# Antibody Fv variants against a plasmid stabilization protein

The target was a plasmid stabilization protein from Betaproteobacteria.

Target sequence: MSQQLCRVEYALDAREDLIRLSMFHQDNLELANHILFVISDGIDLLKKHPLVGRQLPNGLRELVISHGSTGYLARYQYDELANLVLVLAIKHQREVDYH

Starting Fv, numbered sequentially along each chain: VH: QVQLQQSGADLVRPGASVKLSCTASGFTSKSYLIHWVKQRPEQGLEWIGRINLKSGKTKYAPKFQDKATLTADTSSNTAYLQLSSLTSEDTAVYYCGRMDAGGSWGQGTTLTVSS VL: DIVMTQSQKLMSTSVGDRVSITCKASQIISQYLAWYQQKPGQSPKPLIYLAKFRYTGVPDRFTGSGSGTDFTLTINNVQSDDLADYFCLQLSSPPYTFGAGTKLELK

Folding the sequences together gives this model.
């Protein structure tokens, strides 16, 4: 079998989470874009290592993305048959809930 | 979703000033940065600057620092682009827009500077 | 100023083809690049931000890739509605700068 990278896709709610997280820096476009880049770069790890996130109930997984003294959490699922990671939610680690 | 509505086309004489408007509307204003862009067929798209609608803080491209003045009216969510000492080189379509992950552009305002 | 170069000024294609439009930055901009589509008489429409994320409503046949200085917008299964000008924008540092554009037309 050829080894192929997983496809990584973002669900609508996860895309909205990226927008929400970028808006914490309303008057600093460069910082907002950097935060999104950090998150995107961390999630790209799942292309090679879709099972690296800690296991959660209902077949979900959670990835920790560190950034200095803080970080982000990404909740995702991996569909082995499709070789597809679907990112479902993203939050700052200090937020209470994904919602 | 934020929508941007720009003022209508304008025809002005050289040497005059003009003030173009861009009004943001939508249920959530989570980004306050409004960017302005000039488009001419042979020179393409040029970034003029940006303004924070809430604070009024601005940043300009050096090329436009002596030509453009960005202001805002927070009560009406309106950004303004004032162009001074108009010449034929200022004839263009001017867009306002958001350049973040939720970004959108206004419909554009055509400015014609003619003697 | 960061110069954004789109070396392909005009590309001819057929419906159903796969096309790739390139954009090169004069210095490293990481992934701080957006792609826009513009049709005659219309305002630019956002397609891609941060080199790879599709804006809401953009079909998944549009994909963005690249980092650093070399970036690509790929359109799979080109439709007649995709015939337009395409340009990139760097958002790494002010002044933000645009590529000159690539026109996609029907062969």
């Amino acid at each position: 079998m050829s080894q192929q990278l997983c496809r990584v896709e973002y669900a609508l709610d996860a895309r909205e989470d990226l927008i929400r997280l970028s808006m914490f820096h309303q008057d600093n476009l460069e910082l907002a874009n950097h935060i999104l880049f950090v998150i995107s770069d961390g999630i790209d790890l799942l292309k090679k290592h879709p099972l690296v996130g800690r296991q959660l109930p209902n077949g979900l997984r959670e990835l920790v993305i560190s950034h200095g003294s803080t970080g982000y959490l990404a909740r995702y699922q991996y569909d082995e048959l499709a070789n597809l990671v679907l990112v479902l939610a993203i939050k700052h680690q200090r937020e209470v809930d994904y919602h | 979703q934020v929508q941007l509505q720009q003022s209508g086309a304008d025809l002005v004489r050289p040497g005059a000033s003009v003030k173009l408007s861009c009004t943001a509307s939508g249920f959530t204003s989570k980004s306050y940065l409004i960017h302005w862009v000039k488009q001419r067929p042979e020179q393409g798209l040029e970034w003029i600057g940006r303004i924070n609608l809430k604070s009024g803080k601005t940043k300009y491209a050096p090329k436009f620092q002596d030509k453009a003045t960005l202001t805002a009216d927070t009560s009406s969510n309106t950004a303004y682009l004032q162009l001074s000492s108009l010449t034929s080189e200022d004839t263009a379509v001017y867009y306002c827009g958001r350049m973040d992950a939720g970004g959108s552009w206004g419909q554009g305002t055509t400015l014609t500077v003619s003697s | 100023d960061i110069v954004m170069t789109q070396s392909q000024k005009l590309m001819s294609t057929s419906v159903g083809d796969r096309v790739s439009i390139t954009c090169k930055a004069s210095q490293i901009i990481s992934q701080y690049l957006a792609w826009y589509q513009q049709k005659p008489g219309q305002s630019p429409k956002p397609l891609i931000y941060l080199a790879k994320f599709r804006y809401t409503g953009v079909p998944d046949r549009f994909t963005g890739s690249g980092s650093g200085t070399d970036f690509t917008l790929t359109i799979n299964n080109v439709q007649s509605d995709d015939l337009a000008d395409y340009f990139c924008l760097q958002l790494s540092s002010p002044p933000y700068t645009f590529g000159a554009g690539t026109k996609l037309e029907l062969k």

All structures and binding effects reported here were computed, and none were measured.

## 1. VL Y32R + S92N + Y96I

This variant looked like a step backward in predicted binding, and the starting design remained the baseline. VL Tyr32 had lain against target Asn33, His34 and Phe37, hydrogen-bonding to His34. VL Tyr96 had contacted target Leu29 and hydrogen-bonded to target Glu30, which VL Ser92 only grazed. The variant could not be placed reliably, so removal of the two tyrosines was only a plausible cause.

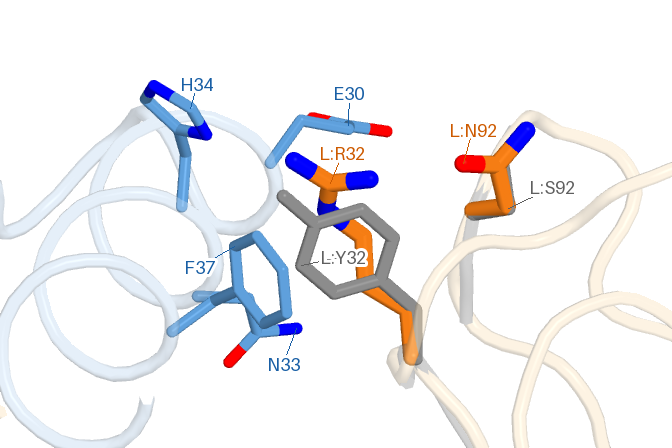
VL Y32R + S92N overlaid on the baseline pose near target Glu30, Asn33, His34 and Phe37, with old side chains gray, new ones orange and target residues blue. Dashes in these pictures mark polar contacts in a single prediction; the description keeps to bonds found in a majority of the models.

## 2. VH Y32A

In silico, affinity was on par with the baseline, which was retained. Alanine gave up the contact between this CDR-H1 tyrosine and target Gln26, and VL Pro94 lost its packing against target Glu30. Neither contact appeared to contribute much.

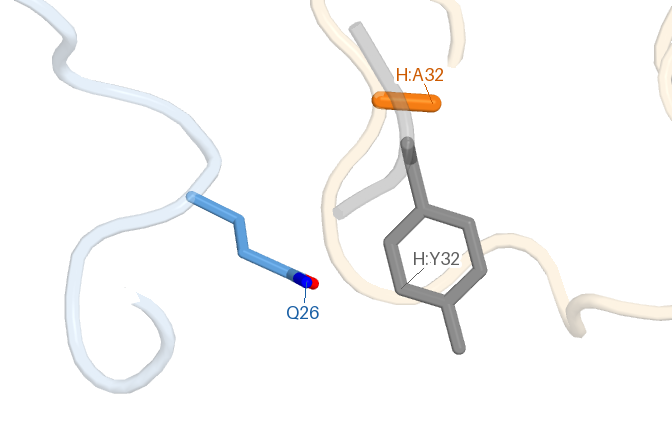
VH Y32A beside target Gln26.

## 3. VH R50W + VL Y32E + VL F53R

Predicted affinity after these changes stood far below that of the baseline. They removed the salt bridge from VH Arg50 to target Glu30, the VL Tyr32 ring, and the VL Phe53 ring that had rested on target Tyr10, Leu18 and Ser40. No dependable pose emerged. Losing a charge pair and putting charges at two packing sites could each have been costly.

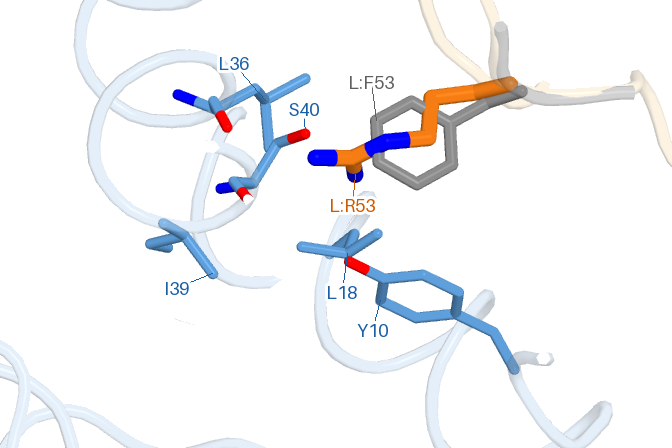
VL F53R overlaid on the baseline pose near target Tyr10, Leu18 and Ser40.

## 4. VH Y32I

This mutant looked like an improvement in predicted binding and became the baseline. Isoleucine only brushed target Gln26, where tyrosine had packed, so the contacts did not explain the gain. Together with the neutral alanine result, it suggested that this position did not need an aromatic ring.

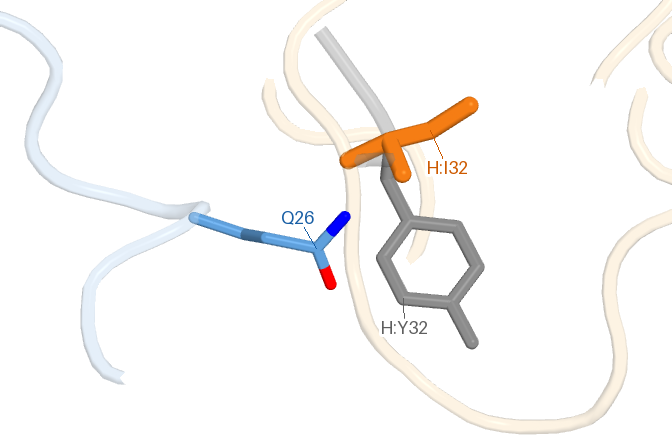
VH Y32I beside target Gln26.

## 5. VH K30R + VH M99L + VL S30K

Computed affinity improved over the baseline, and all three changes were carried forward. In CDR-L1, VL Lys30 packed against target Phe37, whereas serine had made no stable contact. VH position 30 had no persistent partner before or after, VH position 99 still grazed target Leu29, and VH Ala101 lost its packing against target Ile19. The long lysine chain meeting an aromatic ring may have helped, but that change was not tested alone.

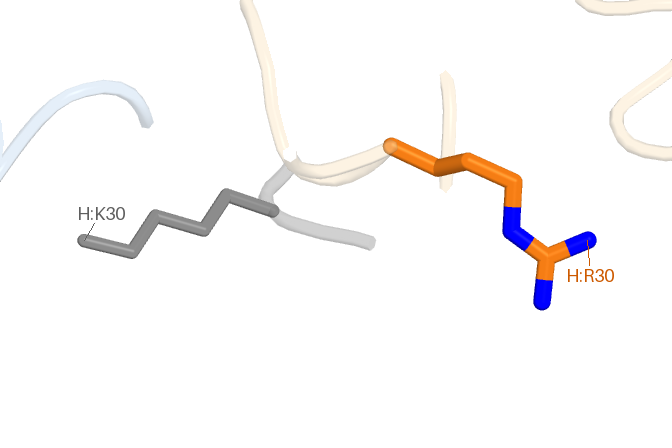
VH K30R, with the previous binder overlaid on the new pose and no target residue close enough to draw.

## 6. VL Y49I + L50F + F53L

Modelled affinity stood below that of the baseline. VL Phe50 added target Ser40 to the Leu36 and Phe37 contacts that leucine had made, and the VL Leu91 backbone gained a hydrogen bond to target Asn33. However, framework position VL 49 lost target Leu36, and VL Leu53 kept only target Leu18 of its three partners. Hydrogen bonds from VL Tyr32 to target His34 and from VL Lys52 to target Ser40 also disappeared. One new ring apparently did not make up for the two removed.

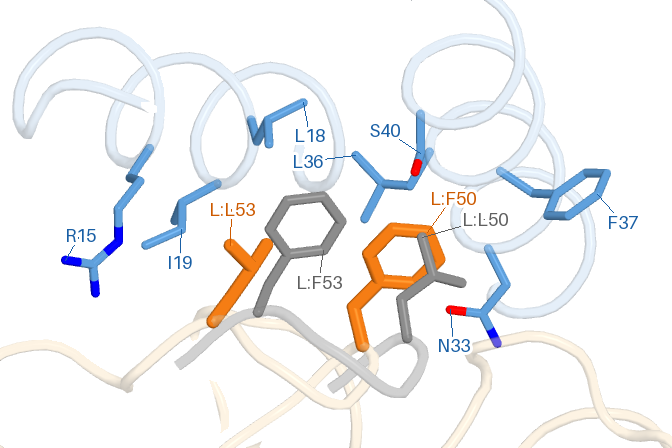
VL L50F + F53L near target Leu18, Leu36, Phe37 and Ser40.

## 7. VL Y96I

This mutant looked like a large step backward in predicted binding. In CDR-L3, isoleucine could not reproduce the tyrosine's hydrogen bond to target Glu30 and scarcely reached target Leu29. VL Leu50 also lost target Phe37. As a single change, it suggested that the tyrosine's reach, its hydroxyl or both mattered greatly.

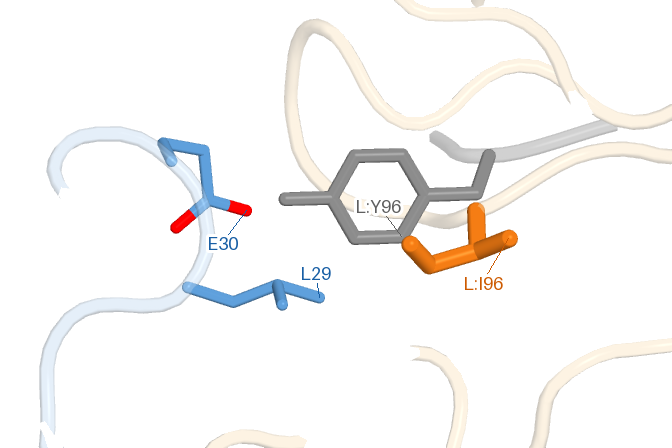
VL Y96I beside target Leu29 and Glu30.

## 8. VH I32A + VL Y32E + VL Y96L

In silico, affinity declined sharply relative to the baseline. VL Glu32 kept target Asn33 but lost His34 and Phe37, while VL Leu96 only skimmed target Leu29 and Glu30, without a hydrogen bond. VH Ala32 lost target Gln26. New contacts elsewhere, with target Ile19, Met23 and Asn33, did not compensate. The result again fitted a need for the VL tyrosines, without separating their roles.

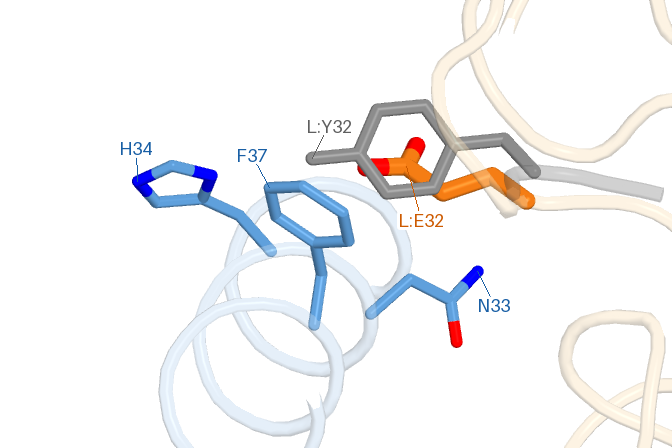
VL Y32E beside target Asn33, His34 and Phe37.

## 9. VH G102A

Predicted affinity after G102A stood above that of the baseline, and the change was adopted. In CDR-H3, glycine had hardly reached target Met23, whereas alanine packed against it. VH Leu33 also gained a contact with target Leu29. The added methyl group probably filled a small hydrophobic gap, and it may also have stiffened the loop.

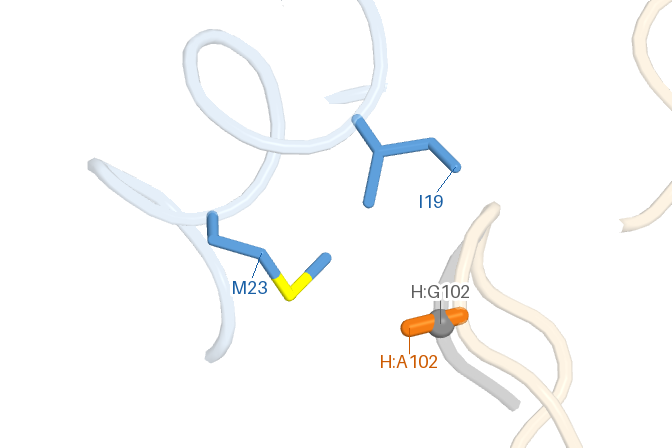
VH G102A beside target Ile19 and Met23.

## 10. VL Y49I + L50M + Y96L

This variant looked like a major setback in predicted binding. VL Tyr49 and Leu50 had both rested on target Leu36, and VL Tyr96 had engaged target Leu29 and Glu30. The new pose was too uncertain to interpret, although variant 7 suggested that losing VL Tyr96 could have been enough.

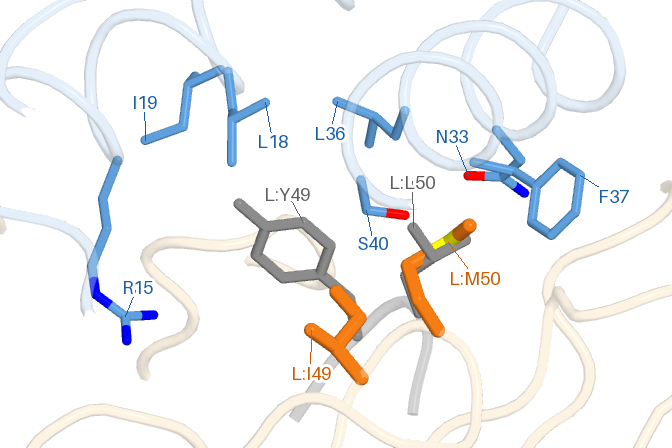
VL L50M + Y49I near target Asn33, Leu36 and Phe37.

## 11. VH R30Y + VL Y49R + VL T56Y

Computed affinity fell steeply relative to the baseline, and no reliable pose was obtained. VH Arg30 had lacked a stable contact and VL Thr56 had only grazed target Ile19, while VL Tyr49 had packed against target Leu36. A charge beside that leucine may have been unfavorable, but harm from either new tyrosine could not be excluded.

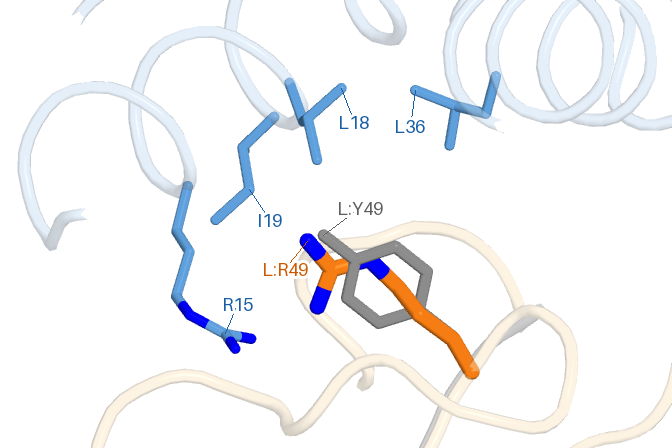
VL Y49R overlaid on the baseline pose near target Arg15, Leu18, Ile19 and Leu36.

## 12. VH L33S + VH A101L + VL Y49I

Modelled affinity ended below that of the baseline. VH Leu101 packed against target Leu18, Ile19 and Leu36, a patch alanine had barely reached. In exchange, VH Ser33 gave up packing against target Asp27 and Leu29, and VL Ile49 met target Leu36 only lightly. The VH Arg50 salt bridge to target Glu30 was lost, as were the contacts of VL Lys30 and Tyr32 with target Phe37. These losses seemingly outweighed the new hydrophobic packing.

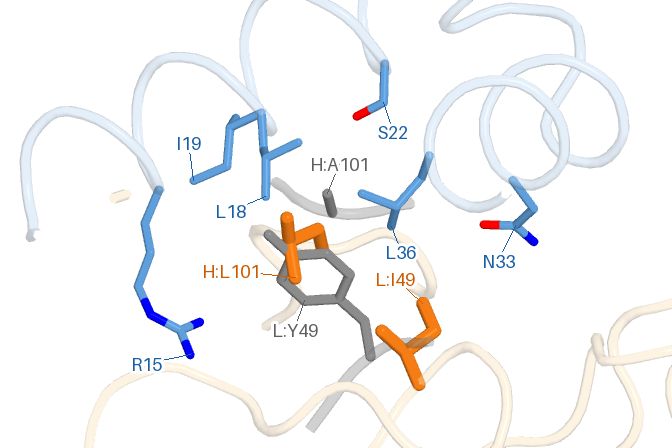
VH A101L + VL Y49I near target Leu18, Ile19, Asn33 and Leu36.

## 13. VL Y32W

This mutant looked much weaker than the baseline in predicted binding. Tryptophan kept target Asn33 and Phe37 but lost His34, and VL Lys30 no longer packed against target Phe37. Aromatic character alone was apparently insufficient, perhaps because the larger ring fitted this helix face poorly.

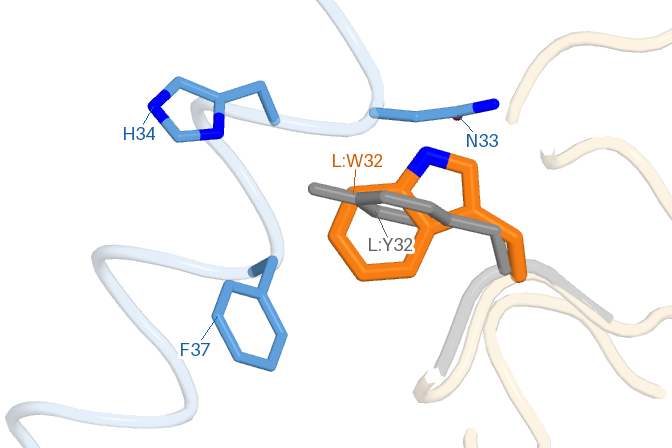
VL Y32W beside target Asn33, His34 and Phe37.

## 14. VH I32S + VH A101M + VL Y49F

In silico, affinity dropped far below the baseline. VH Met101 reached target Leu18 and Ile19, but packing weakened between VH position 32 and target Gln26, and between VL position 49 and target Leu36. VH Asp100 also lost target Met23. As in variant 12, a larger residue at VH 101 came with losses elsewhere, though neither variant isolated its effect.

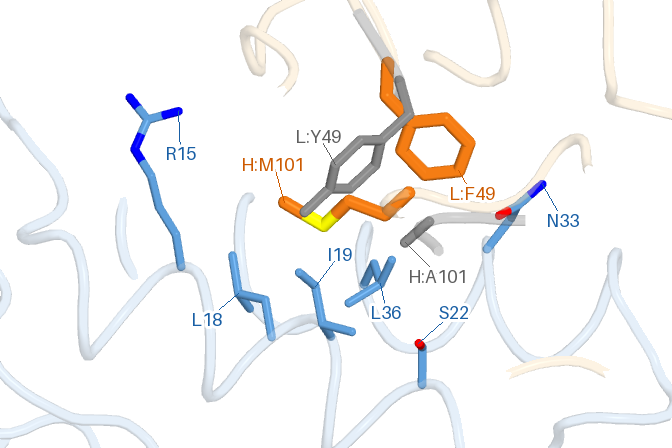
VH A101M + VL Y49F near target Leu18, Ile19 and Leu36.

## 15. VH H35L + R98Q + D100Y

Predicted affinity after these changes stood far below that of the baseline. VH Tyr100 packed against target Ser22, Leu29 and Leu36, replacing the aspartate's contact with Met23, while VH positions 35 and 98 lost their light contacts. Hydrogen bonds to target Asp27 and Asn33 appeared, but VH Leu33 lost target Asp27 and Leu29, and VL Tyr49 lost target Leu36. The bulky ring may have displaced those residues, although the three changes could not be separated.

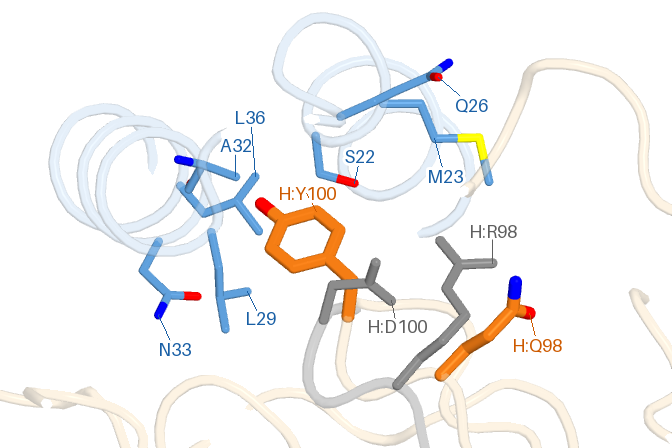
VH D100Y + R98Q near target Ser22, Met23, Gln26, Leu29 and Leu36.

## Final design and target preferences

The best design was variant 9, carrying VH K30R + Y32I + M99L + G102A and VL S30K. Its predicted binding was far better than that of the starting Fv, and its interface was modelled with confidence.

Final sequence: VH: QVQLQQSGADLVRPGASVKLSCTASGFTSRSILIHWVKQRPEQGLEWIGRINLKSGKTKYAPKFQDKATLTADTSSNTAYLQLSSLTSEDTAVYYCGRLDAAGSWGQGTTLTVSS VL: DIVMTQSQKLMSTSVGDRVSITCKASQIIKQYLAWYQQKPGQSPKPLIYLAKFRYTGVPDRFTGSGSGTDFTLTINNVQSDDLADYFCLQLSSPPYTFGAGTKLELK

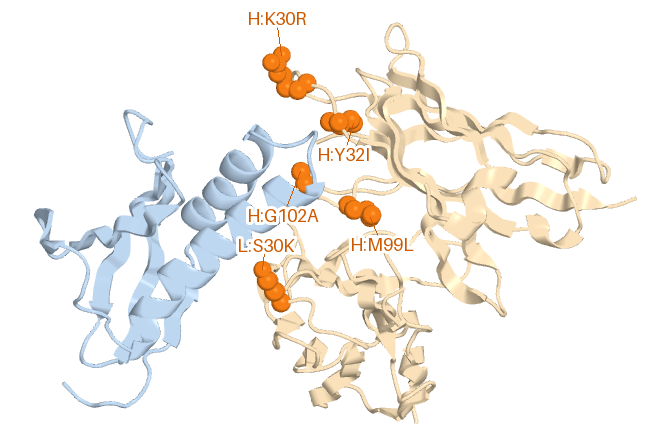
The final complex, with the target pale blue, the binder pale orange and side chains that differ from the start as orange spheres.

The predictions most clearly favored two tyrosines: VL Tyr32 against target Asn33, His34 and Phe37, and VL Tyr96 against target Leu29 and Glu30. Single changes also supported isoleucine at VH 32, near target Gln26, and alanine over glycine at VH 102, against target Met23.

Less direct evidence, from combined changes, favored a positive VH Arg50 opposite target Glu30 and a long VL Lys30 against target Phe37. It also favored aromatic or aliphatic packing by VH Leu33 on target Leu29, VL Tyr49 and Leu50 on target Leu36, and VL Phe53 on target Tyr10 and Leu18.

The predictions disfavored tryptophan at VL 32 and aliphatic replacements at VL 96. They also disfavored combinations that put charges at aromatic packing sites, or that added bulk at VH 100 or 101 while giving up established contacts.